User: The target is geranylgeranylglyceryl phosphate synthase, and the site is a helical patch with neighbouring loops. Where does this 63-residue minibinder sit?

Target: MAGKVWKYITEKLETDGACHFSLLDPDPLSTRIENIVEIAHLAEKAGSDAIMIGGSTIFGVIDDACEKICDAVDIPTILFPGNITGVTENADAMFFMTLLNSTNPYYIIGAQALAAPKIKLMGLETIPMAYLIVAPGKTAAWVGDAKPFPRDKPKLPAMYAIAAELLGMKLVYLEAGSGAEGGGVPLEMIETVSKYIDIPVITGGGFNDEKSVVAAIEAGASIVVQGTYLEKHVQGDQGAELAKIIKGLKKAGAKRV

Starting binder: PSEEEKKARRDLLTDEERQAVIAAEREFLAAAPAIFSDPKGELSEEQRQGIASFKNWLDNYRY

Folding the sequences together gives this model.
């Protein structure tokens, strides 16, 4: 049975043609939870379709942070865990992701096996997701022991995406890494990957303006994720530029509906 | 999600199924260091913290 959050996402994609997800990292060493809660509210107001919550390694903090974020918005909250300790009941769903281009089986399936019984006991909705790291990959590649895909070889991640689809995964995440120079995953790569599969392409890392977000959608992405942009900018203009970005994304998405 | 929704999600398992999963997880967590260690028998810090976190969560899990 398809879960409630996945059904919401598929219906939004059918209606709007594209989605915007806002990635928050409630790291108390980086910012106060009140700032994260305000950013979540502003992202929803700007038209973001869901909140993604990056995992924290600090036990107990993730539960409280997720509860406060969830209380601030009506759109779904979806865990996007950086490690297996980022699992809590205080979210609507979890991206149950596997880093397919890792060289370490722990990041392909081992960590998932460790976390799976807890998730099953919680009854938390999981959304199976292939996580593919494209050069430079940055911290994500280092943490996950990834062999990042070369930016000029779009067929390589496309073959992995086909495998993910055949394995029954619901979507494919193309990750360039936070702060990636060059403005995200190459457009040709997004185009090639999306051409070979029928499941949605979601992409993040390095998207900082309307032009880059719209270009990703036009190239074939269904979902664009922004995180660092929100942390740095959304409070300063009360989400005004984010609203413009999302409106442009939705306009681009509408052309495919 | 509400407390009612979280409870409804946990109740997707019967009591018997829940106890079976709990027992299996305890056994798996005890074996996890050997399963996931590198060739030198070492775990990464992330692996150690994760295993400890799940043991602690399971010890405090109430149903």
């Amino acid at each position: 049975m398809a879960g409630k959050v996945w059904k919401y996402i598929t219906e939004k994609l059918e209606t709007d043609g594209a989605c915007h997800f806002s990635l928050l990292d409630p790291d108390p060493l980086s910012t106060r939870i009140e700032n994260i809660v305000e950013i979540a509210h502003l992202a929803e107001k700007a038209g973001s379709d869901a909140i993604m919550i990056g995992g924290s390694t600090i036990f107990g903090v993730i539960d409280d942070a997720c509860e406060k974020i969830c209380d601030a918005v009506d759109i779904p909250t979806i865990l996007f865990p950086g490690n297996i300790t980022g699992v809590t009941e205080n979210a609507d769903a979890m991206f149950f992701m596997t880093l397919l281009n890792s060289t370490n089986p722990y990041y392909i399936i081992g960590a998932q096996a460790l976390a799976a019984p807890k998730i099953k006991l919680m009854g938390l909705e999981t959304i199976p997701m292939a996580y593919l790291i494209v050069a430079p990959g940055k911290t994500a590649a280092w943490v996950g022991d990834a062999k990042p895909f070369p930016r000029d070889k779009p067929k390589l991640p496309a073959m992995y995406a086909i495998a993910a689809e055949l394995l029954g995964m619901k979507l494919v995440y193309l990750e360039a890494g936070s702060g990636a120079e060059g403005g995200g995953v190459p457009l040709e790569m997004i185009e090639t990957v999306s051409k070979y599969i029928d499941i949605p392409v979601i992409t993040g890392g390095g998207f900082n303006d309307e032009k880059s977000v719209v270009a990703a959608i036009e190239a074939g992405a269904s979902i664009v994720v922004q995180g660092t942009y929100l942390e740095k900018h959304v409070q300063g203009d009360q989400g005004a530029e984010l609203a413009k970005i999302i409106k442009g994304l939705k306009k681009a998405g509408a052309k495919r509906v | 999600p509400s407390e009612e929704e979280k409870k409804a999600r946990r109740d997707l398992l019967t009591d018997e199924e829940r106890q079976a999963v709990i027992a299996a997880e305890r056994e798996f967590l005890a074996a996890a260091p050997a399963i996931f260690s590198d060739p030198k028998g070492e775990l990464s810090e992330e692996q150690r913290q994760g295993i400890a976190s799940f043991k602690n969560w399971l010890d405090n899990y109430r149903y």

Reply: Binder helix 1 meets the target loop around E89 and N90. Helices 2 and 3 cover a largely nonpolar target stretch from Y106 to M122. All structures and binding changes here are computed, not measured. Each candidate is compared with the parent, the best design so far.

User: True or false: W57E weakens the binder.

Reply: False; predicted binding barely shifts, so the parent stays. W57, on helix 3, rests against target K118, L121 and M122. Glutamate keeps only K118, and binder Y61 loses its hydrogen bond to the L121 backbone. A new salt bridge with K118 may compensate.

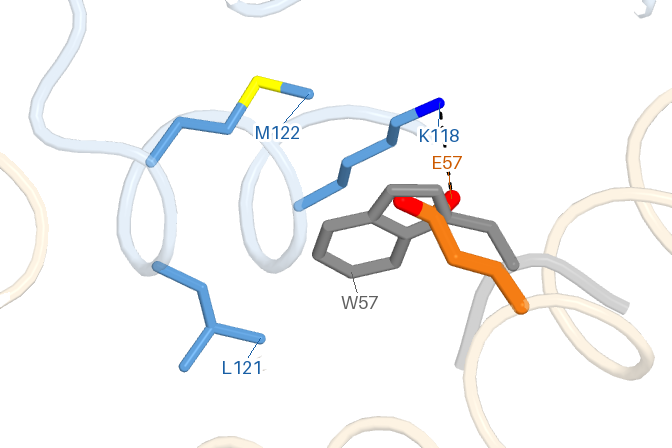
W57E is shown with the old side chain gray, the new one orange, and target K118, L121 and M122 blue. These views use one predicted model apiece and draw its polar contacts as dashes; the description keeps to bonds found in a majority of the models.

User: Does G50A leave binding intact?

Reply: Yes, and predicted binding improves, so A50 carries forward. In helix 3, glycine grazes target I84 and T85, while alanine brushes T85, Y106 and L114. Binder E46 gains packing against target Y107, though Y61 loses its hydrogen bond. The methyl group probably steadies the helix while fitting the available space.

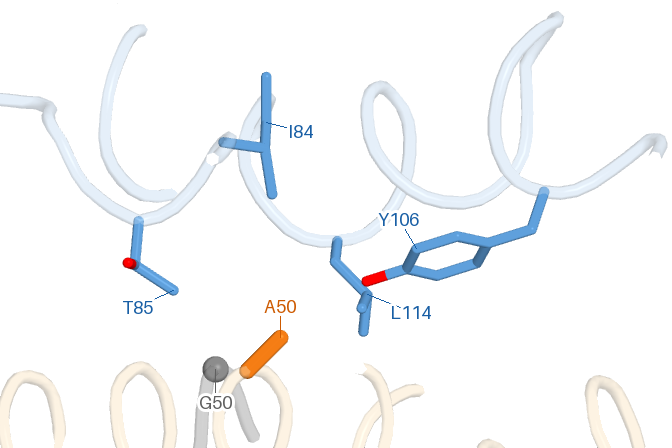
G50A is shown with target I84, T85, Y106 and L114.

User: Tell me if R18Y compromises binding.

Reply: Yes, severely, in the prediction. R18, on helix 2, lies against target L121, whereas the tyrosine candidate has no reliable placement. A rigid ring may fit poorly, but that contact alone doesn't explain so large a loss.

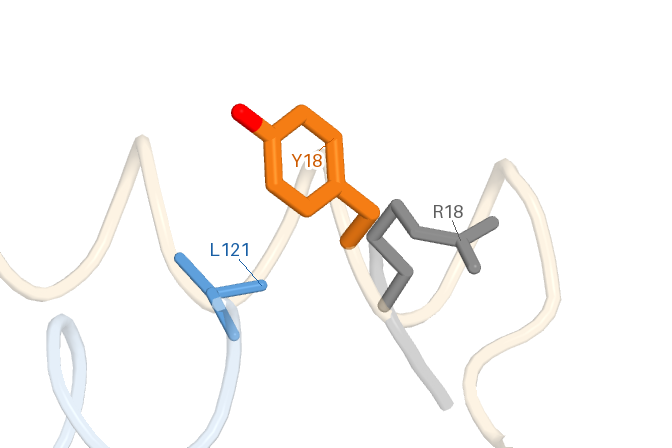
R18Y is overlaid on the parent's pose beside target L121.

User: In the model, does L13W/R18D tighten or loosen the complex?

Reply: It loosens the modelled complex greatly. The parent's loop residue L13 touches target K120 and L121, and R18 also meets L121. The candidate's position is uncertain. Added bulk, reversed charge or both could be responsible.

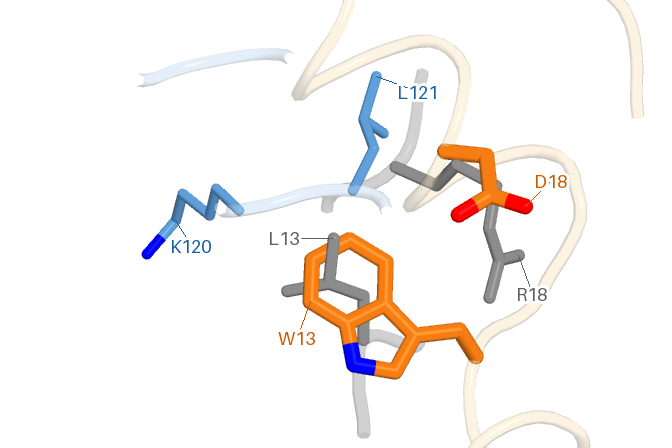
L13W/R18D is overlaid on the parent's pose beside target K120 and L121.

User: True or false: R18Q/I22M weakens binding.

Reply: True, predicted binding is far weaker. Both original helix 2 residues contact target L121, and no dependable arrangement emerges without them. Every candidate replacing R18 fares badly, which suggests arginine matters, but I22M may contribute here.

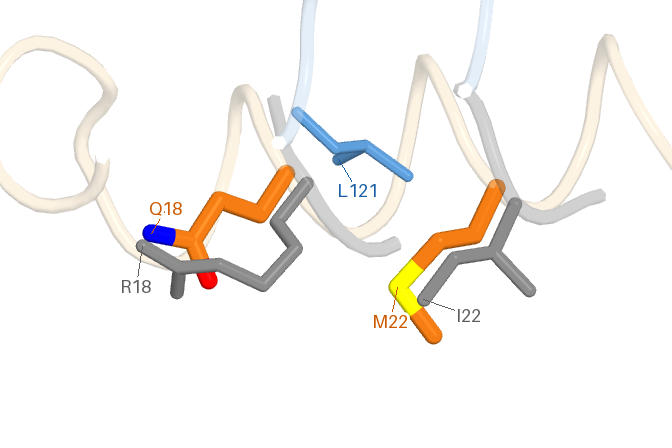
R18Q/I22M is shown with target L121.

User: Does F28D/Q47T leave binding intact?

Reply: No, it sharply impairs predicted binding. F28 on helix 2 covers target A113 and L114, and Q47 on helix 3 meets target Y106. The new contacts can't be trusted. A carboxylate on a nonpolar patch is plausibly costly, although neither substitution is isolated.

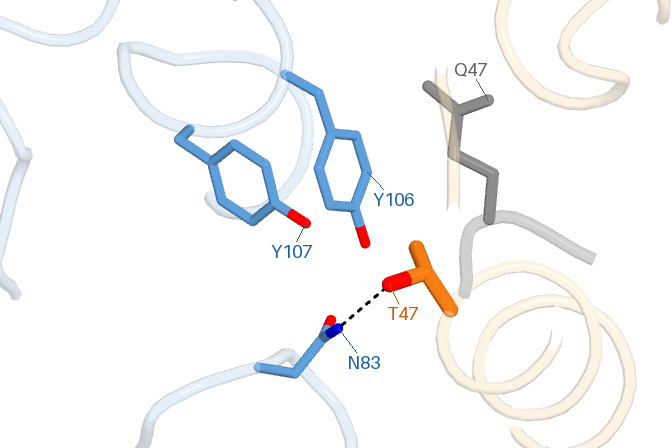
Q47T is shown with target N83, Y106 and Y107.

User: Tell me if I22M/A50W compromises binding.

Reply: Yes, computed binding falls steeply. The parent has I22 against target L121 and A50 close to target T85, Y106 and L114; the candidate cannot be placed with confidence. Tryptophan may overcrowd alanine's space, but methionine's share is unknown.

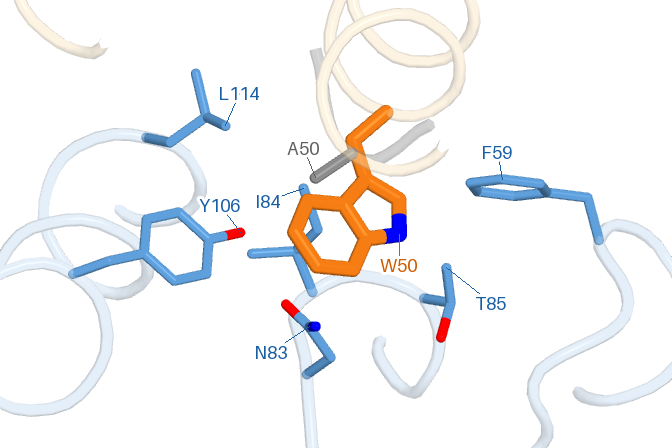
A50W is shown with target F59, N83, I84, T85, Y106 and L114.

User: Does E5D tighten or loosen the modelled complex?

Reply: It loosens it in the model. E5, on helix 1, forms a salt bridge with target K4, while aspartate makes no lasting contact. The charge is the same, so the shorter reach is the likely cause.

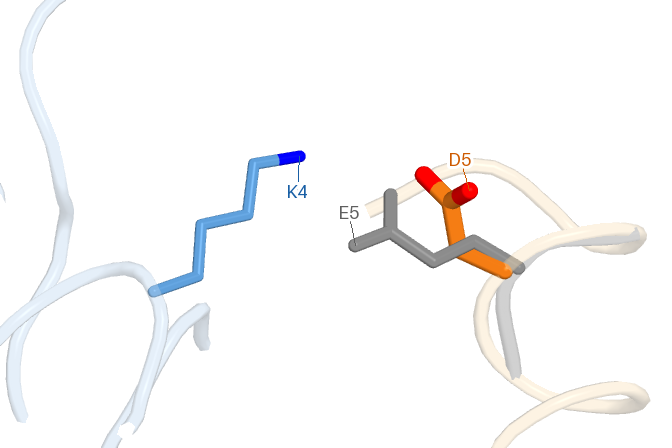
E5D is shown with target K4.

User: True or false: I35L/F54M makes a weaker binder.

Reply: False, it is predicted to be stronger, and both substitutions carry forward. Position 35, on helix 2, has no persistent target contact either way. On helix 3, M54 keeps phenylalanine's contacts with target T85, L114 and K118 but gives up I84 and A115. Binder E5, I51 and S53 also lose contact with target K4, L114 and T85, respectively. Flexible methionine might fit more comfortably, but the contacts don't explain the gain, and neither substitution can be credited alone.

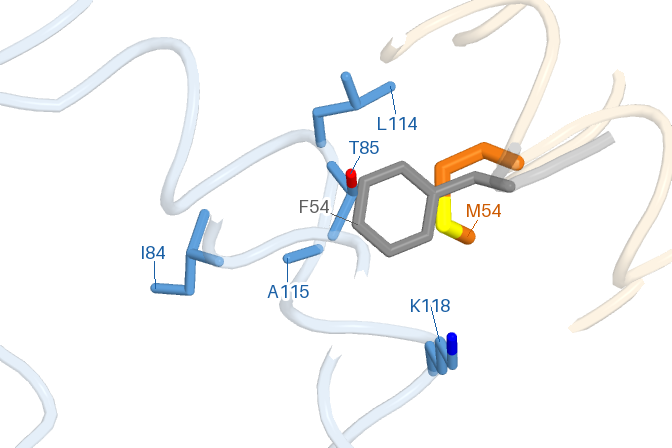
F54M is shown with target I84, T85, L114, A115 and K118.

User: Does E25F leave binding intact?

Reply: Yes, it improves predicted binding and becomes the parent. On helix 2, glutamate meets target P117; phenylalanine reaches K118 too, and binder I51 regains target L114. An aromatic face probably suits the proline ring and lysine's hydrocarbon stem better than a carboxylate does.

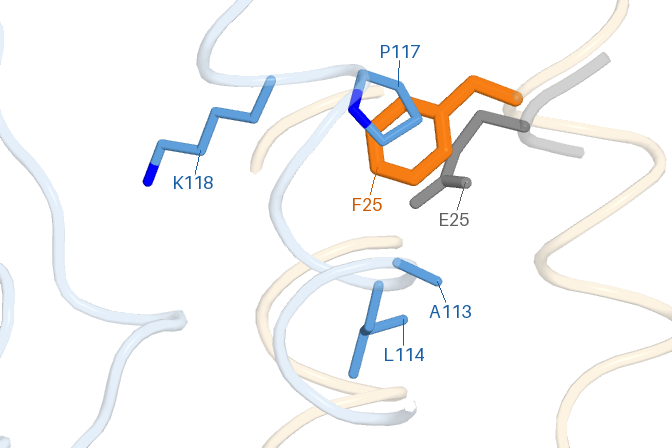
E25F is shown with target A113, L114, P117 and K118.

User: Tell me if F36L/A50K compromises binding.

Reply: Yes, predicted binding suffers heavily. F36, on helix 2, spans target Y106, G110 and L114, while leucine retains only G110. K50 meets target N83 instead of alanine's neighbours. Binder E46 loses its hydrogen bond and packing with target Y107, and binder V21 leaves target P117. Reduced coverage and a long, charged side chain may together unseat the binder.

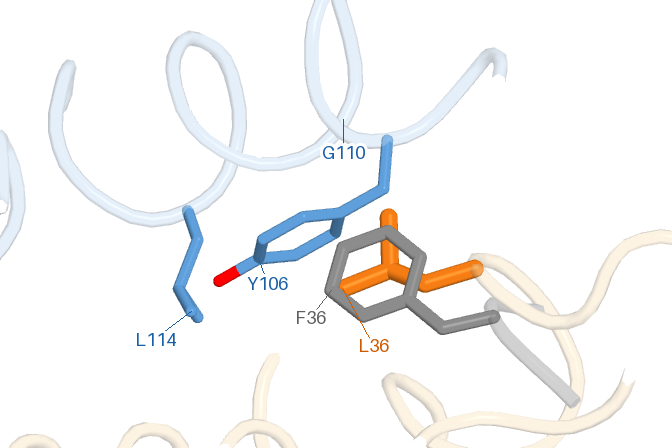
F36L is shown with target Y106, G110 and L114.

User: Does F36N tighten or loosen the complex?

Reply: It loosens the computed complex. Asparagine only skims target G110, losing Y106 and L114. Like leucine, it apparently cannot cover the surface that the phenyl ring does.

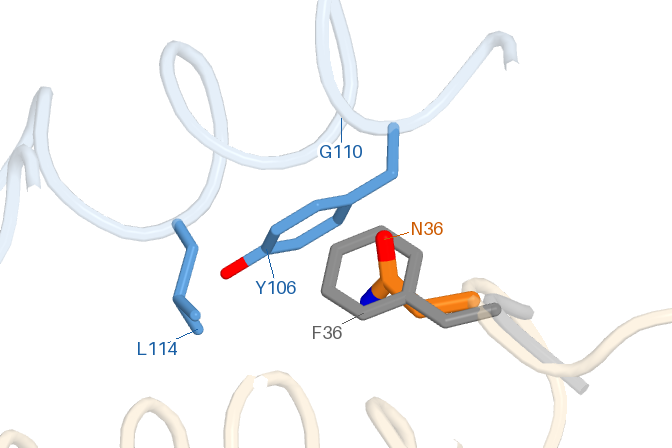
F36N is shown with target Y106, G110 and L114.

User: True or false: D15E weakens binding.

Reply: False; predicted binding hardly moves, and the parent stays. Neither acid makes steady target contact from this helix 2 position, so the extra length probably matters little.

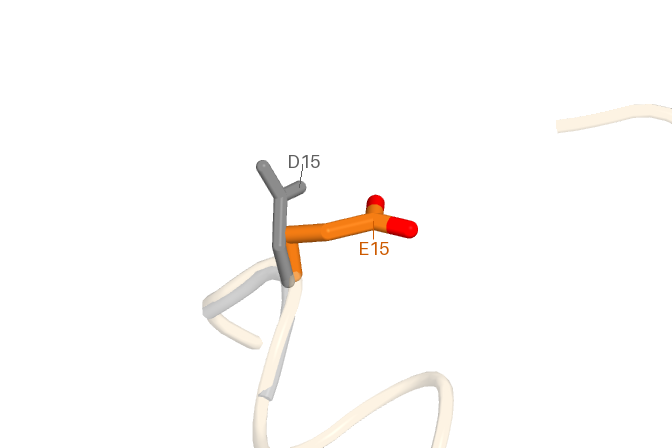
D15E is shown with no target residue close enough to draw.

User: Does A31Q leave binding intact?

Reply: Yes, it is essentially untouched in the prediction, and A31 stays. Neither side chain engages the target from this part of helix 2, which presumably leaves room for glutamine.

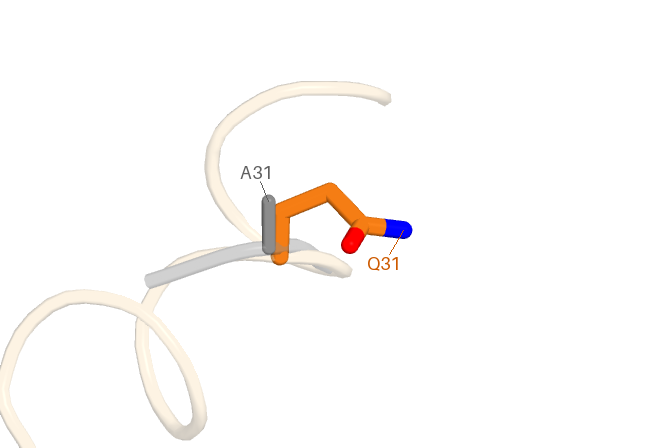
A31Q is shown with no target residue in drawing range.

User: Tell me if K6N compromises binding.

Reply: Yes, predicted binding declines. K6, on helix 1, leans on target E89 and hydrogen-bonds to N90. Asparagine keeps the packing but loses the bond, probably because it is too short.

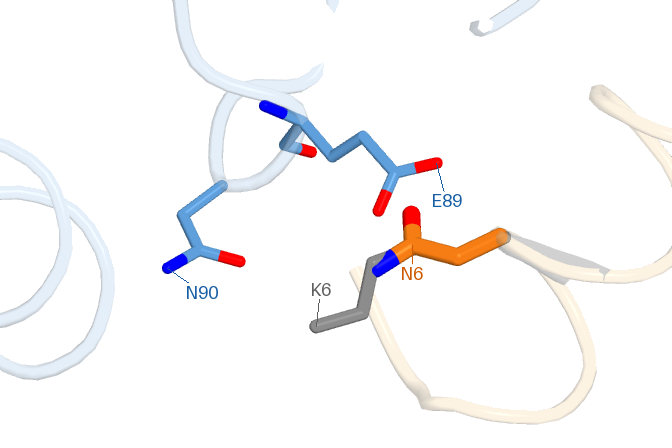
K6N is shown with target E89 and N90.

User: Does R9E tighten or loosen the complex?

Reply: It greatly loosens the modelled complex. R9, on helix 1, hydrogen-bonds to the backbone of target E89 and A91 and touches G123. Glutamate cannot donate those bonds and instead pairs with target K4. Binder R10 takes over R9's contacts, while binder P1 loses target N90 and A91, and K6 loses its E89 packing. This suggests that the helix shifts unfavorably.

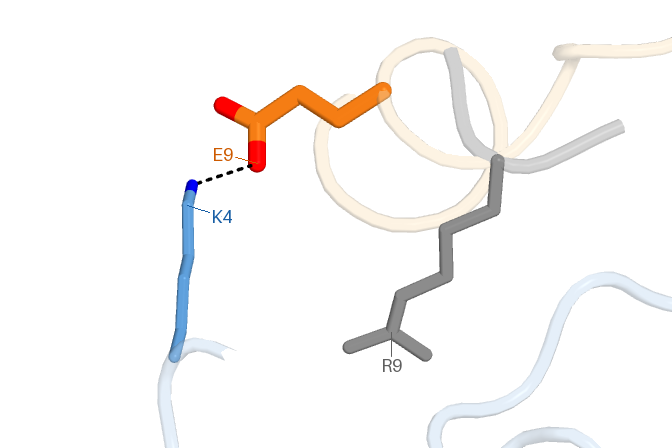
R9E is shown with target K4, with the parent overlaid on the new pose.

User: True or false: I22D weakens binding.

Reply: True, it is predicted to be weaker. Isoleucine sits against target L121, whereas aspartate holds no stable contact. A short, charged group is probably a poor partner for leucine.

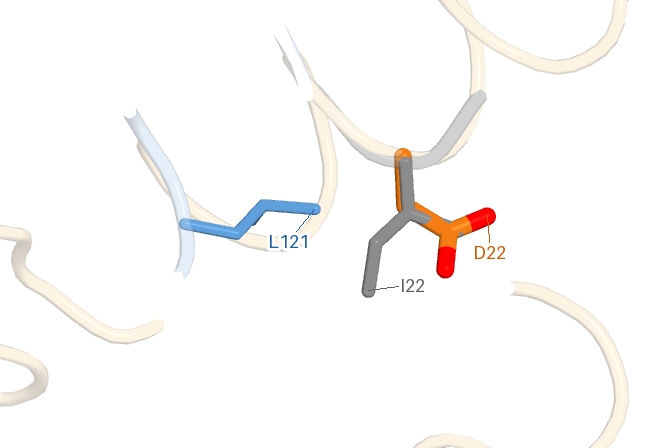
I22D is shown with target L121.

User: Which design is best overall?

Reply: The one carrying E25F/I35L/G50A/F54M. It is predicted to bind far better than the start, with a confidently modelled interface.

Final binder: PSEEEKKARRDLLTDEERQAVIAAFREFLAAAPALFSDPKGELSEEQRQAIASMKNWLDNYRY

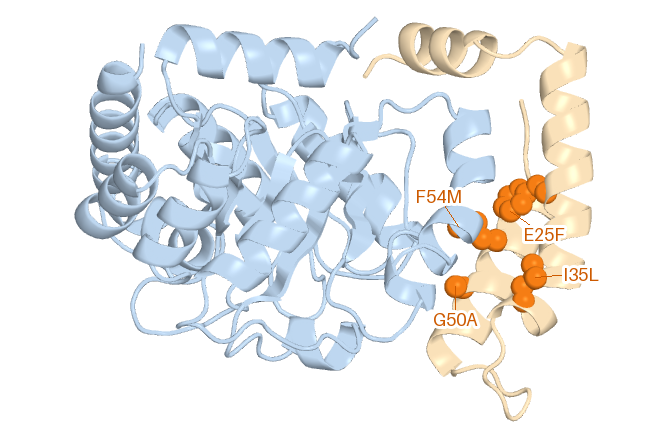
The final complex shows the target in pale blue, the binder in pale orange, and the side chains of E25F/I35L/G50A/F54M as orange spheres.

User: What does this target want from a binder?

Reply: The predictions favor nonpolar coverage of its helical patch: binder F25 on target P117 and K118, F36 across Y106, G110 and L114, and I22 on L121. Binder L13, F28 and M54 also pack there, though their individual contributions are not isolated. Small alanine suits binder position 50, and R18 seems worth keeping despite lacking a steady contact in the final model.

On helix 1, they favor long, charged side chains: E5 for target K4, K6 for N90, and R9 for the backbone of E89 and A91. Binder positions 15, 31 and 57 tolerate the substitutions tried.

They disfavor shortening E5 or K6, reversing R9's charge, and putting small polar groups at 22 or 36. Acid at 28 and bulk at 50 also look risky, although that evidence comes only from paired substitutions.